Editing a minibinder against a heme NO-binding domain protein

The target is a heme NO-binding domain-containing protein from a Myxococcales bacterium.

Target sequence: MLWAYRAFLMERGYLESVLTRLSDRNRTLLASDDLPSWVDVESFNEAIAAVFDVGGMRLVRDLGAYIADLLVDTRQEPDMEQALERCAKLVSELTSGFQVHFEPLRRVAGRIYIRSVAARQSELAAEAWGAAIERVLQRNCQRAWTLTEDLFEDRGGSTLSVLCDWKRATAAAPDSQRIFAA

Starting binder sequence: MTEKQEIYLDIIENSDDEDVVGDALARFYNDAVEAALDEGSPEAMREAKRIILEFFDLYEKRLDELERERRR

Folding the sequences together gives this model.
């Protein structure tokens, strides 16, 4: 995760601006070529807030999508359940101390619950998660979107509810069909 | 509410095609989110989300209606 965050900021020209907004702890983490890719919830919240301070909510959501594209296998999955498994993997690789649960509503809609066990997720971190999950789904579906619904306290941490809506990919025509979102 | 939002709402409430209903909701989502991101504040995003959730509730009701009709 941390190298993807740094790469994003370098590509966008924001690295130095964001570094001045980070704690010494997070700057040390970013300077590491670090073997573990884990970031705790509090470090994640700070990292996202620094991105928001530089480029607003759009940059926060762009970061989420960038991390998803970089860390998740680019190969499209033909099956929504496999796409959701990659969403769960993405969450576990971006930070430590998260638990993910999927609850279907319909064939083409469901909720993902993201629980942080040790500290509360920020509202900005929640938007980055929503954008990352949305991007993964969009790579596997003709259309998909996510909406971060609720973020509530849960046993010293928090639970984020993310509403998902999608259309399954169908057999492609030789002339491509437009994917609705993204 | 804009003219586009009224059009999307009419489609969601009245179309017999689940894919058309779903497309209308997704287009509404994209328009509302883009407008909120152009404003850039968390408050604009919260408002967009509130409205999108209202449309999602109507979408769910419509899908329920269509499913009940198809089970015959």
């Amino acid at each position: 995760m941390l190298w993807a965050y740094r790469a994003f900021l370098m590509e966008r020209g924001y690295l130095e601006s964001v570094l001045t907004r980070l704690s010494d702890r997070n700057r040390t983490l970013l300077a590491s070529d670090d073997l573990p890719s884990w970031v705790d919830v509090e470090s994640f919240n700070e990292a996202i807030a620094a991105v928001f301070d530089v480029g607003g909510m759009r940059l926060v959501r762009d970061l989420g999508a960038y991390i998803a594209d970089l860390l998740v296998d680019t190969r499209q999955e033909p099956d929504m359940e496999q796409a959701l498994e990659r969403c769960a993997k993405l969450v576990s690789e971006l930070t430590s101390g998260f638990q993910v649960h999927f609850e279907p509503l319909r064939r083409v809609a469901g909720r993902i619950y993201i629980r942080s066990v040790a500290a509360r997720q920020s509202e900005l971190a929640a938007e980055a998660w929503g954008a990352a999950i949305e991007r993964v789904l969009q790579r596997n579906c003709q259309r998909a979107w996510t909406l971060t619904e609720d973020l509530f306290e849960d046993r010293g941490g928090s639970t984020l509810s993310v509403l998902c809506d999608w259309k399954r990919a169908t057999a492609a025509a030789p002339d491509s069909q437009r994917i609705f979102a993204a | 509410m804009t003219e586009k939002q009224e059009i999307y709402l009419d489609i969601i409430e009245n179309s017999d095609d689940e894919d058309v209903v779903g497309d209308a909701l997704a287009r509404f989502y994209n328009d509302a989110v883009e407008a909120a991101l152009d404003e850039g504040s968390p408050e604009a995003m919260r408002e967009a989300k509130r409205i999108i959730l209202e449309f999602f509730d109507l979408y769910e009701k419509r899908l329920d209606e269509l499913e009940r009709e198809r089970r015959r």

All structures and effects described here come from a prediction model and may not reflect real binding.

Round 1 makes D23R+A26F in the binder's second helix, and predicted binding is much weaker than for the parent, the best design so far. Binder D23 forms a salt bridge with R143 in a target loop, while A26 lies against the same arginine. The variant has no reliable pose. Charge reversal could repel R143 and the phenyl ring could crowd it, but the effects cannot be separated.

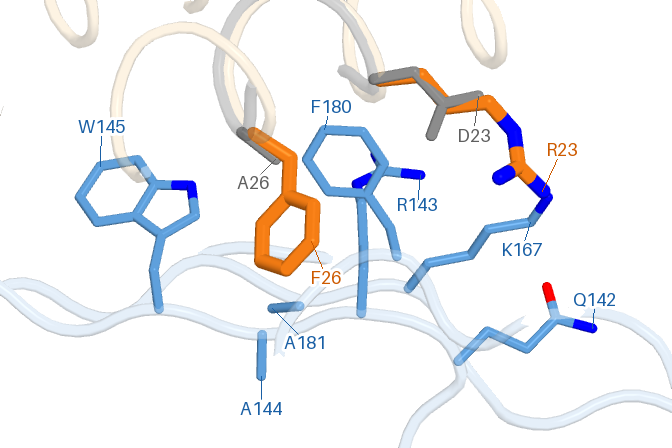
D23R+A26F overlaid on the parent's pose near target R143, W145 and K167, with old side chains gray, new ones orange and target residues blue. In every panel, a dashed line is a polar contact in that particular model; only those that persist from model to model count as bonds in the text.

Round 2, L37K+K49R, gives a large predicted loss. Binder L37 rests against target M57, R58 and R61, so a lysine there would bring positive charge close to arginines. K49, in the binder's third helix, pairs with target E127, touches L147 and hydrogen bonds to T148, including its backbone. Arginine keeps the charge but may not fit that arrangement. The model cannot place this variant with confidence.

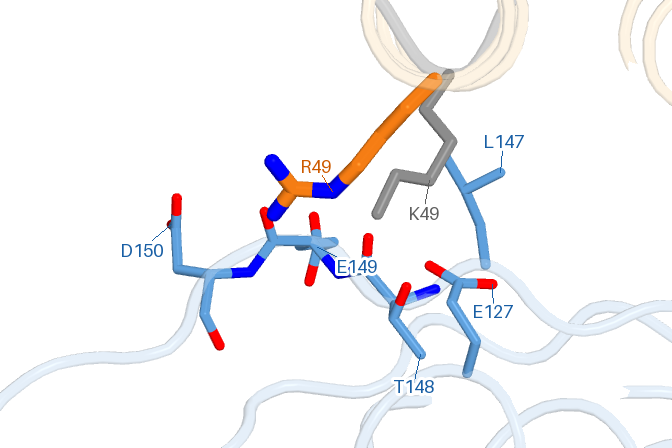
K49R overlaid on the parent's pose near target E127, L147 and T148.

With D23N+F56M in round 3, predicted affinity falls. The neutral N23 only grazes target R143, giving up the salt bridge. M56, in the third helix, still meets target W145 and L163, as the phenylalanine does. Elsewhere, binder K49 loses its bond to the target's T148 backbone, I52 leaves target W145, and L63 leaves target R106. Either the missing charge or the more flexible side chain could be loosening the interface.

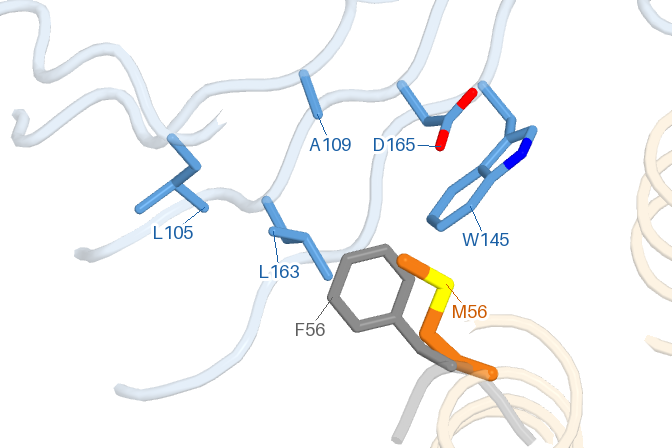
F56M beside target L105, A109, W145 and L163.

In round 4, D23A+R27K is computed to be strongly unfavorable, and no dependable complex emerges. Binder R27 has no lasting target contact in the parent, and lysine preserves its charge. Alanine at 23 cannot pair with target R143, making it the likelier cause, though it is not tested alone.

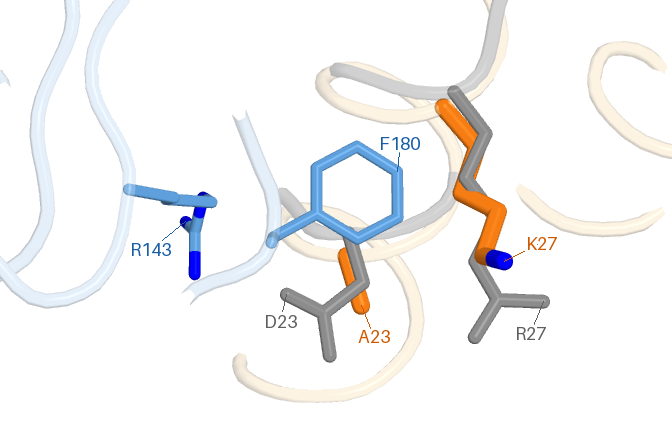
D23A+R27K overlaid on the parent's pose near target R143 and F180.

Round 5 combines F56M+Y59M, which is expected to hurt badly. Both aromatic rings face the target's sheet from the third helix, F56 lying on target W145 and L163, and Y59 touching and hydrogen bonding to target D165. Methionine offers that carboxylate no donor. The pose becomes uncertain, whereas it survives F56M in round 3, so suspicion falls on Y59M or on losing both rings together.

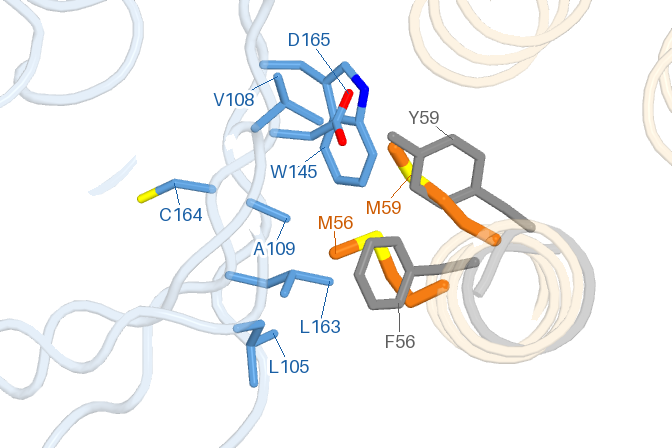
F56M+Y59M overlaid on the parent's pose near target W145, L163 and D165.

For D23G+L37K in round 6, predicted affinity falls steeply. Glycine removes the binder's carboxylate beside target R143 and tends to destabilize a helix. Lysine replaces the leucine resting on target M57, R58 and R61. With both ends of the second helix altered and no convincing pose, either edit could be responsible.

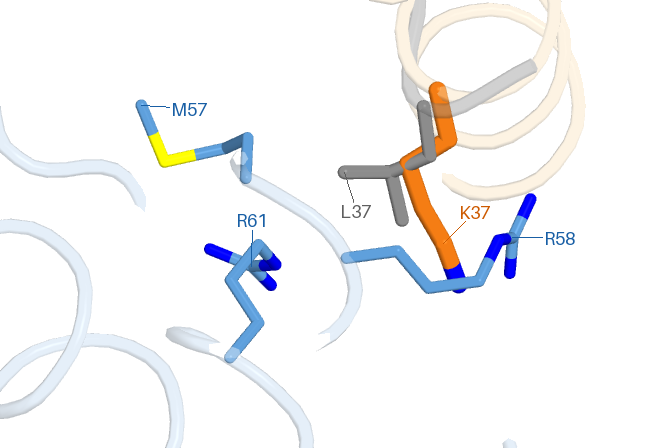
L37K overlaid on the parent's pose near target M57, R58 and R61.

Round 7 brings N30D+E34R and a heavy predicted loss. Binder N30 makes no consistent target contact, but E34, a turn further along the second helix, forms a salt bridge with target R58. The variant's placement is unresolved. A plausible reason is that R34 turns this attraction into repulsion.

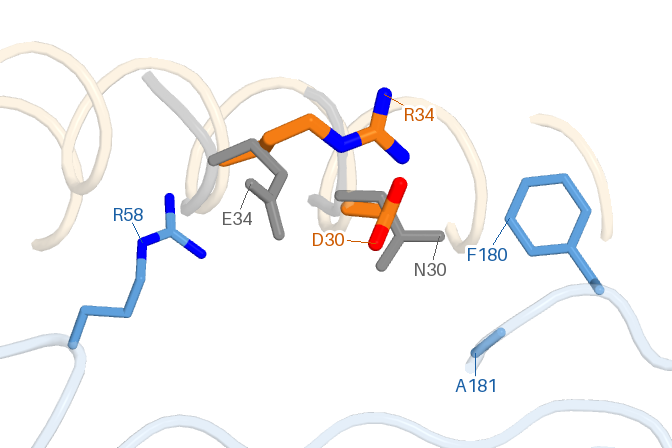
N30D+E34R overlaid on the parent's pose near target R58, F180 and A181.

E18N+K49A, in round 8, leaves predicted binding far weaker, without a trustworthy pose. Binder E18, early in the second helix, does not regularly engage the target. Alanine at 49 is too short to replace the lysine's links to target E127, L147 and T148, and that emptied site is the more probable explanation.

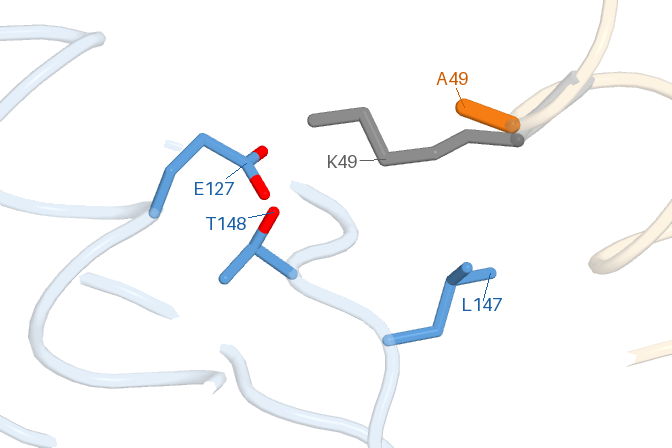
K49A overlaid on the parent's pose near target E127, L147 and T148.

Round 9 introduces D19Y+L25I, computed to be very unfavorable. In the parent's second helix, D19 pairs with K167 on a target loop and L25 leans on target W145. Tyrosine gives up the charge, while isoleucine branches closer to the backbone and may fit the tryptophan less well. No settled pose is available to distinguish these possibilities.

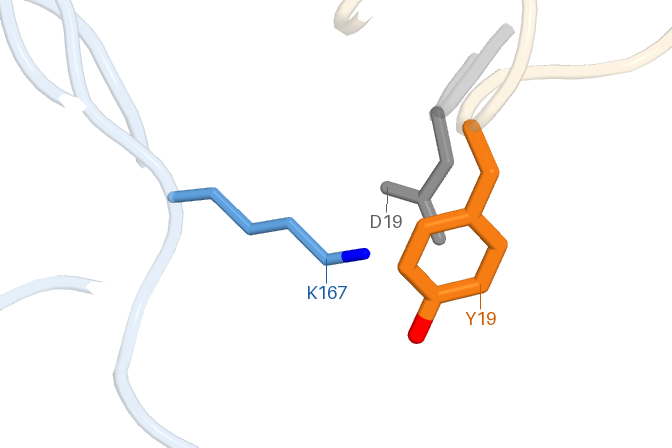
D19Y overlaid on the parent's pose near target K167.

In round 10, D19E+L37Y lowers predicted affinity sharply, and the model is unsure where the binder sits. Glutamate at 19 could in principle still pair with target K167. Tyrosine at 37 is the more drastic edit, and may be too bulky for the leucine's place against target M57, R58 and R61. All the variants replacing L37 fare poorly, although each carries another edit.

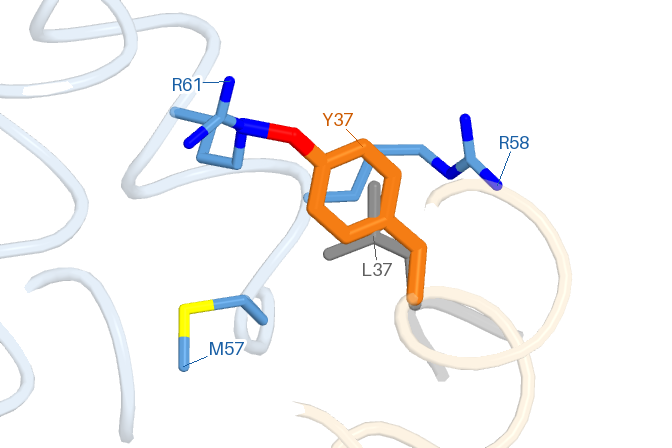
L37Y beside target M57, R58 and R61.

Round 11, P42L+M45A, is expected to hurt severely. Binder P42, at the start of the third helix, nestles against target F52 and M57, while M45 just brushes target M57, R61 and E127. Replacing the compact proline and shortening the methionine could spoil the local fit, though the predicted complex is too uncertain to show it.

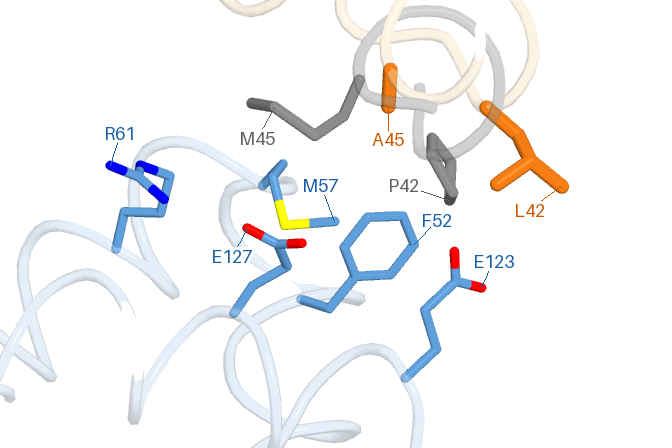
P42L+M45A overlaid on the parent's pose near target F52, M57, R61 and E127.

The Y29M+L63F pair in round 12 produces a large predicted loss and no credible pose. Binder Y29 reaches from the second helix to hydrogen bond with target R61, E134 and the T146 backbone, and packs against E134, W145 and T146. Methionine has neither its ring nor its hydroxyl, which probably matters, but enlarging binder L63 against target R106 could also contribute.

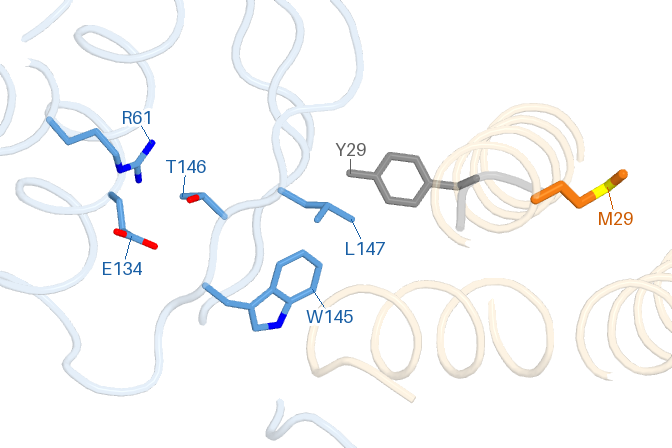
Y29M beside target R61, E134, W145 and T146.

Round 13 makes R27Y+Y59K, and predicted binding is stronger. Where binder R27 has no stable contact, Y27 lies against target R143 and hydrogen bonds to it, also removing a positive charge from that neighborhood. K59 replaces the tyrosine's hydrogen bond to target D165 with a salt bridge, despite coming close to the like charge of target R106. The salt bridge to target K167 passes from binder D19 to D23. Both edits look chemically suited to their surroundings, and neither can take sole credit. This variant becomes the parent.

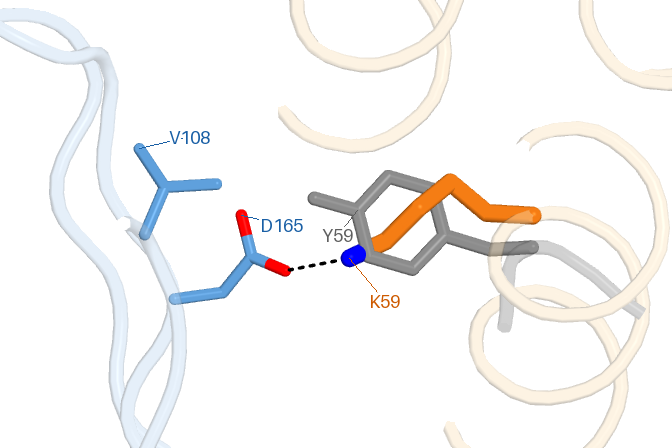
Y59K beside target V108 and D165.

With A26Q+G40Q in round 14, predicted affinity falls far below the new parent's, and the pose is lost. Binder A26 sits against target R143, where there may be little room for more than a methyl group. G40, in the loop between the second and third helices, makes a backbone hydrogen bond to the backbone of target M57. Glutamine may not readily adopt the glycine's conformation there.

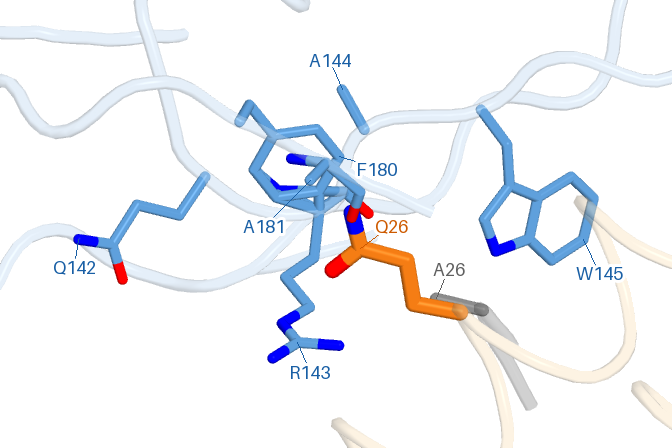
A26Q overlaid on the parent's pose near target Q142, R143 and W145.

Round 15 tries D38P+R46M, which is computed to be unfavorable. Binder D38 pairs with target R58, and binder R46 both touches and pairs with target E123. Neither P38 nor M46 keeps a steady hold on the target, and binder L37 slips off target R61. The missing salt bridges probably contribute, and proline may also distort the end of the second helix.

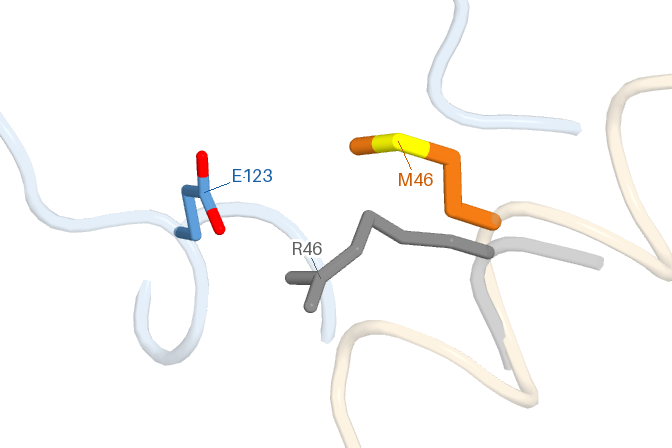
R46M beside target E123.

In round 16, Y29D+R46F makes predicted binding much weaker, with no clear placement on the target. Aspartate is too short to reproduce binder Y29's reach across target R61, E134, W145 and T146, and it may repel E134. Phenylalanine at 46 cannot form the salt bridge to target E123. Either could account for the result.

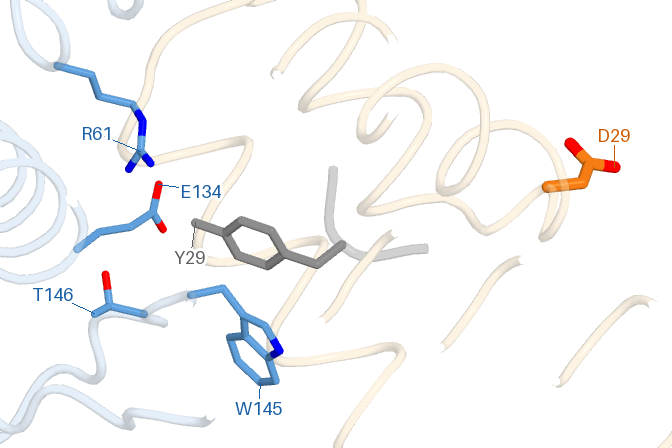
Y29D overlaid on the parent's pose near target R61, E134, W145 and T146.

Round 17, K49L+E60N, shows a steep predicted loss and no reliable pose. Leucine at 49 might still touch target L147, but has no polar group for E127 or T148. Binder E60, further along the third helix, pairs with target R106 while sitting near the like charge of target D165. Asparagine would ease that repulsion but also forfeit the salt bridge.

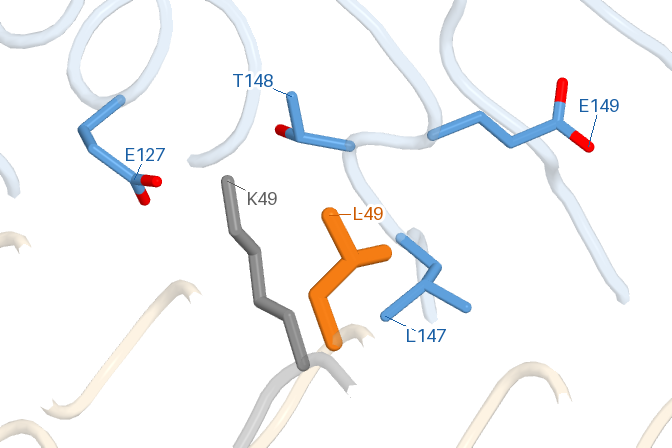
K49L beside target E127, L147 and T148.

Round 18 makes F28L+K49Y, for a predicted gain. Neither phenylalanine nor leucine at binder position 28 holds a regular target contact. Y49 gives up the lysine's salt bridge and its hydrogen bonds to target T148, but packs against target E127, L147 and T148 and hydrogen bonds to R61 and E127. Binder M45 now rests on target R61, while D23 loses its link to target K167. Position 49 therefore need not be charged. A ring with a polar tip may fit better than lysine, arginine, alanine or leucine, though an indirect effect of F28L cannot be excluded. Both edits are kept.

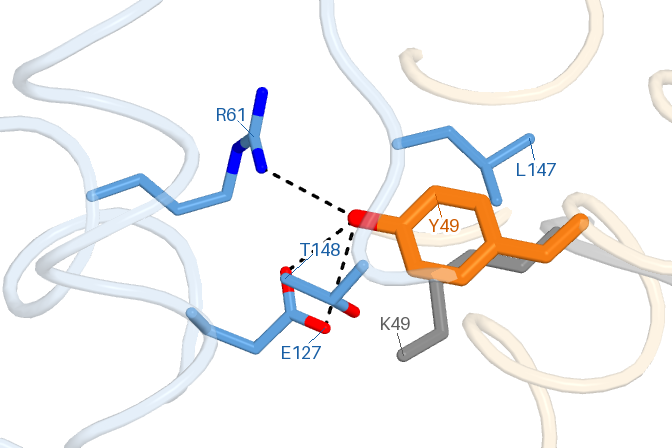
K49Y beside target R61, E127, L147 and T148.

The best design overall is the round 18 variant, carrying R27Y+F28L+K49Y+Y59K. Its modelled interface is confident, and its predicted binding is much stronger than the starting design's.

Final binder sequence: MTEKQEIYLDIIENSDDEDVVGDALAYLYNDAVEAALDEGSPEAMREAYRIILEFFDLKEKRLDELERERRR

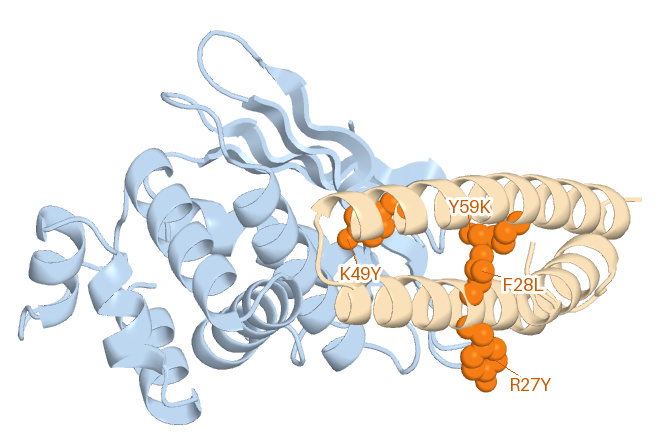
The final complex, with the target pale blue, the binder pale orange and side chains that differ from the start as orange spheres.

At the center of the interface, the predictions favor tyrosines at binder positions 29 and 49, which combine packing with hydrogen bonds to target R61 and to E134 and E127 respectively. Around them, they favor nonpolar side chains: binder L25, I52, L53 and F56 over the sheet bearing target W145, L147 and L163, and binder L37, P42 and M45 around target M57.

At the edges, the predictions favor complementary charges. Acidic binder residues meet target arginines, with D23 at R143, E34 and D38 at R58, and E60 and D64 at R106. Binder R46 and K59 meet target E123 and D165. Binder Y27 arrives with a gain, but its contact with target R143 is not a steady feature of the final model, so its role is less certain.

Because every round pairs edits, the cautions for individual positions are inferences. The predictions favor keeping binder A26 and G40 small, and avoiding neutral or reversed charges at 23, 34, 38 and 46, lysine or tyrosine at 37, the loss of tyrosine at 29, and a purely nonpolar side chain at 49 or 59.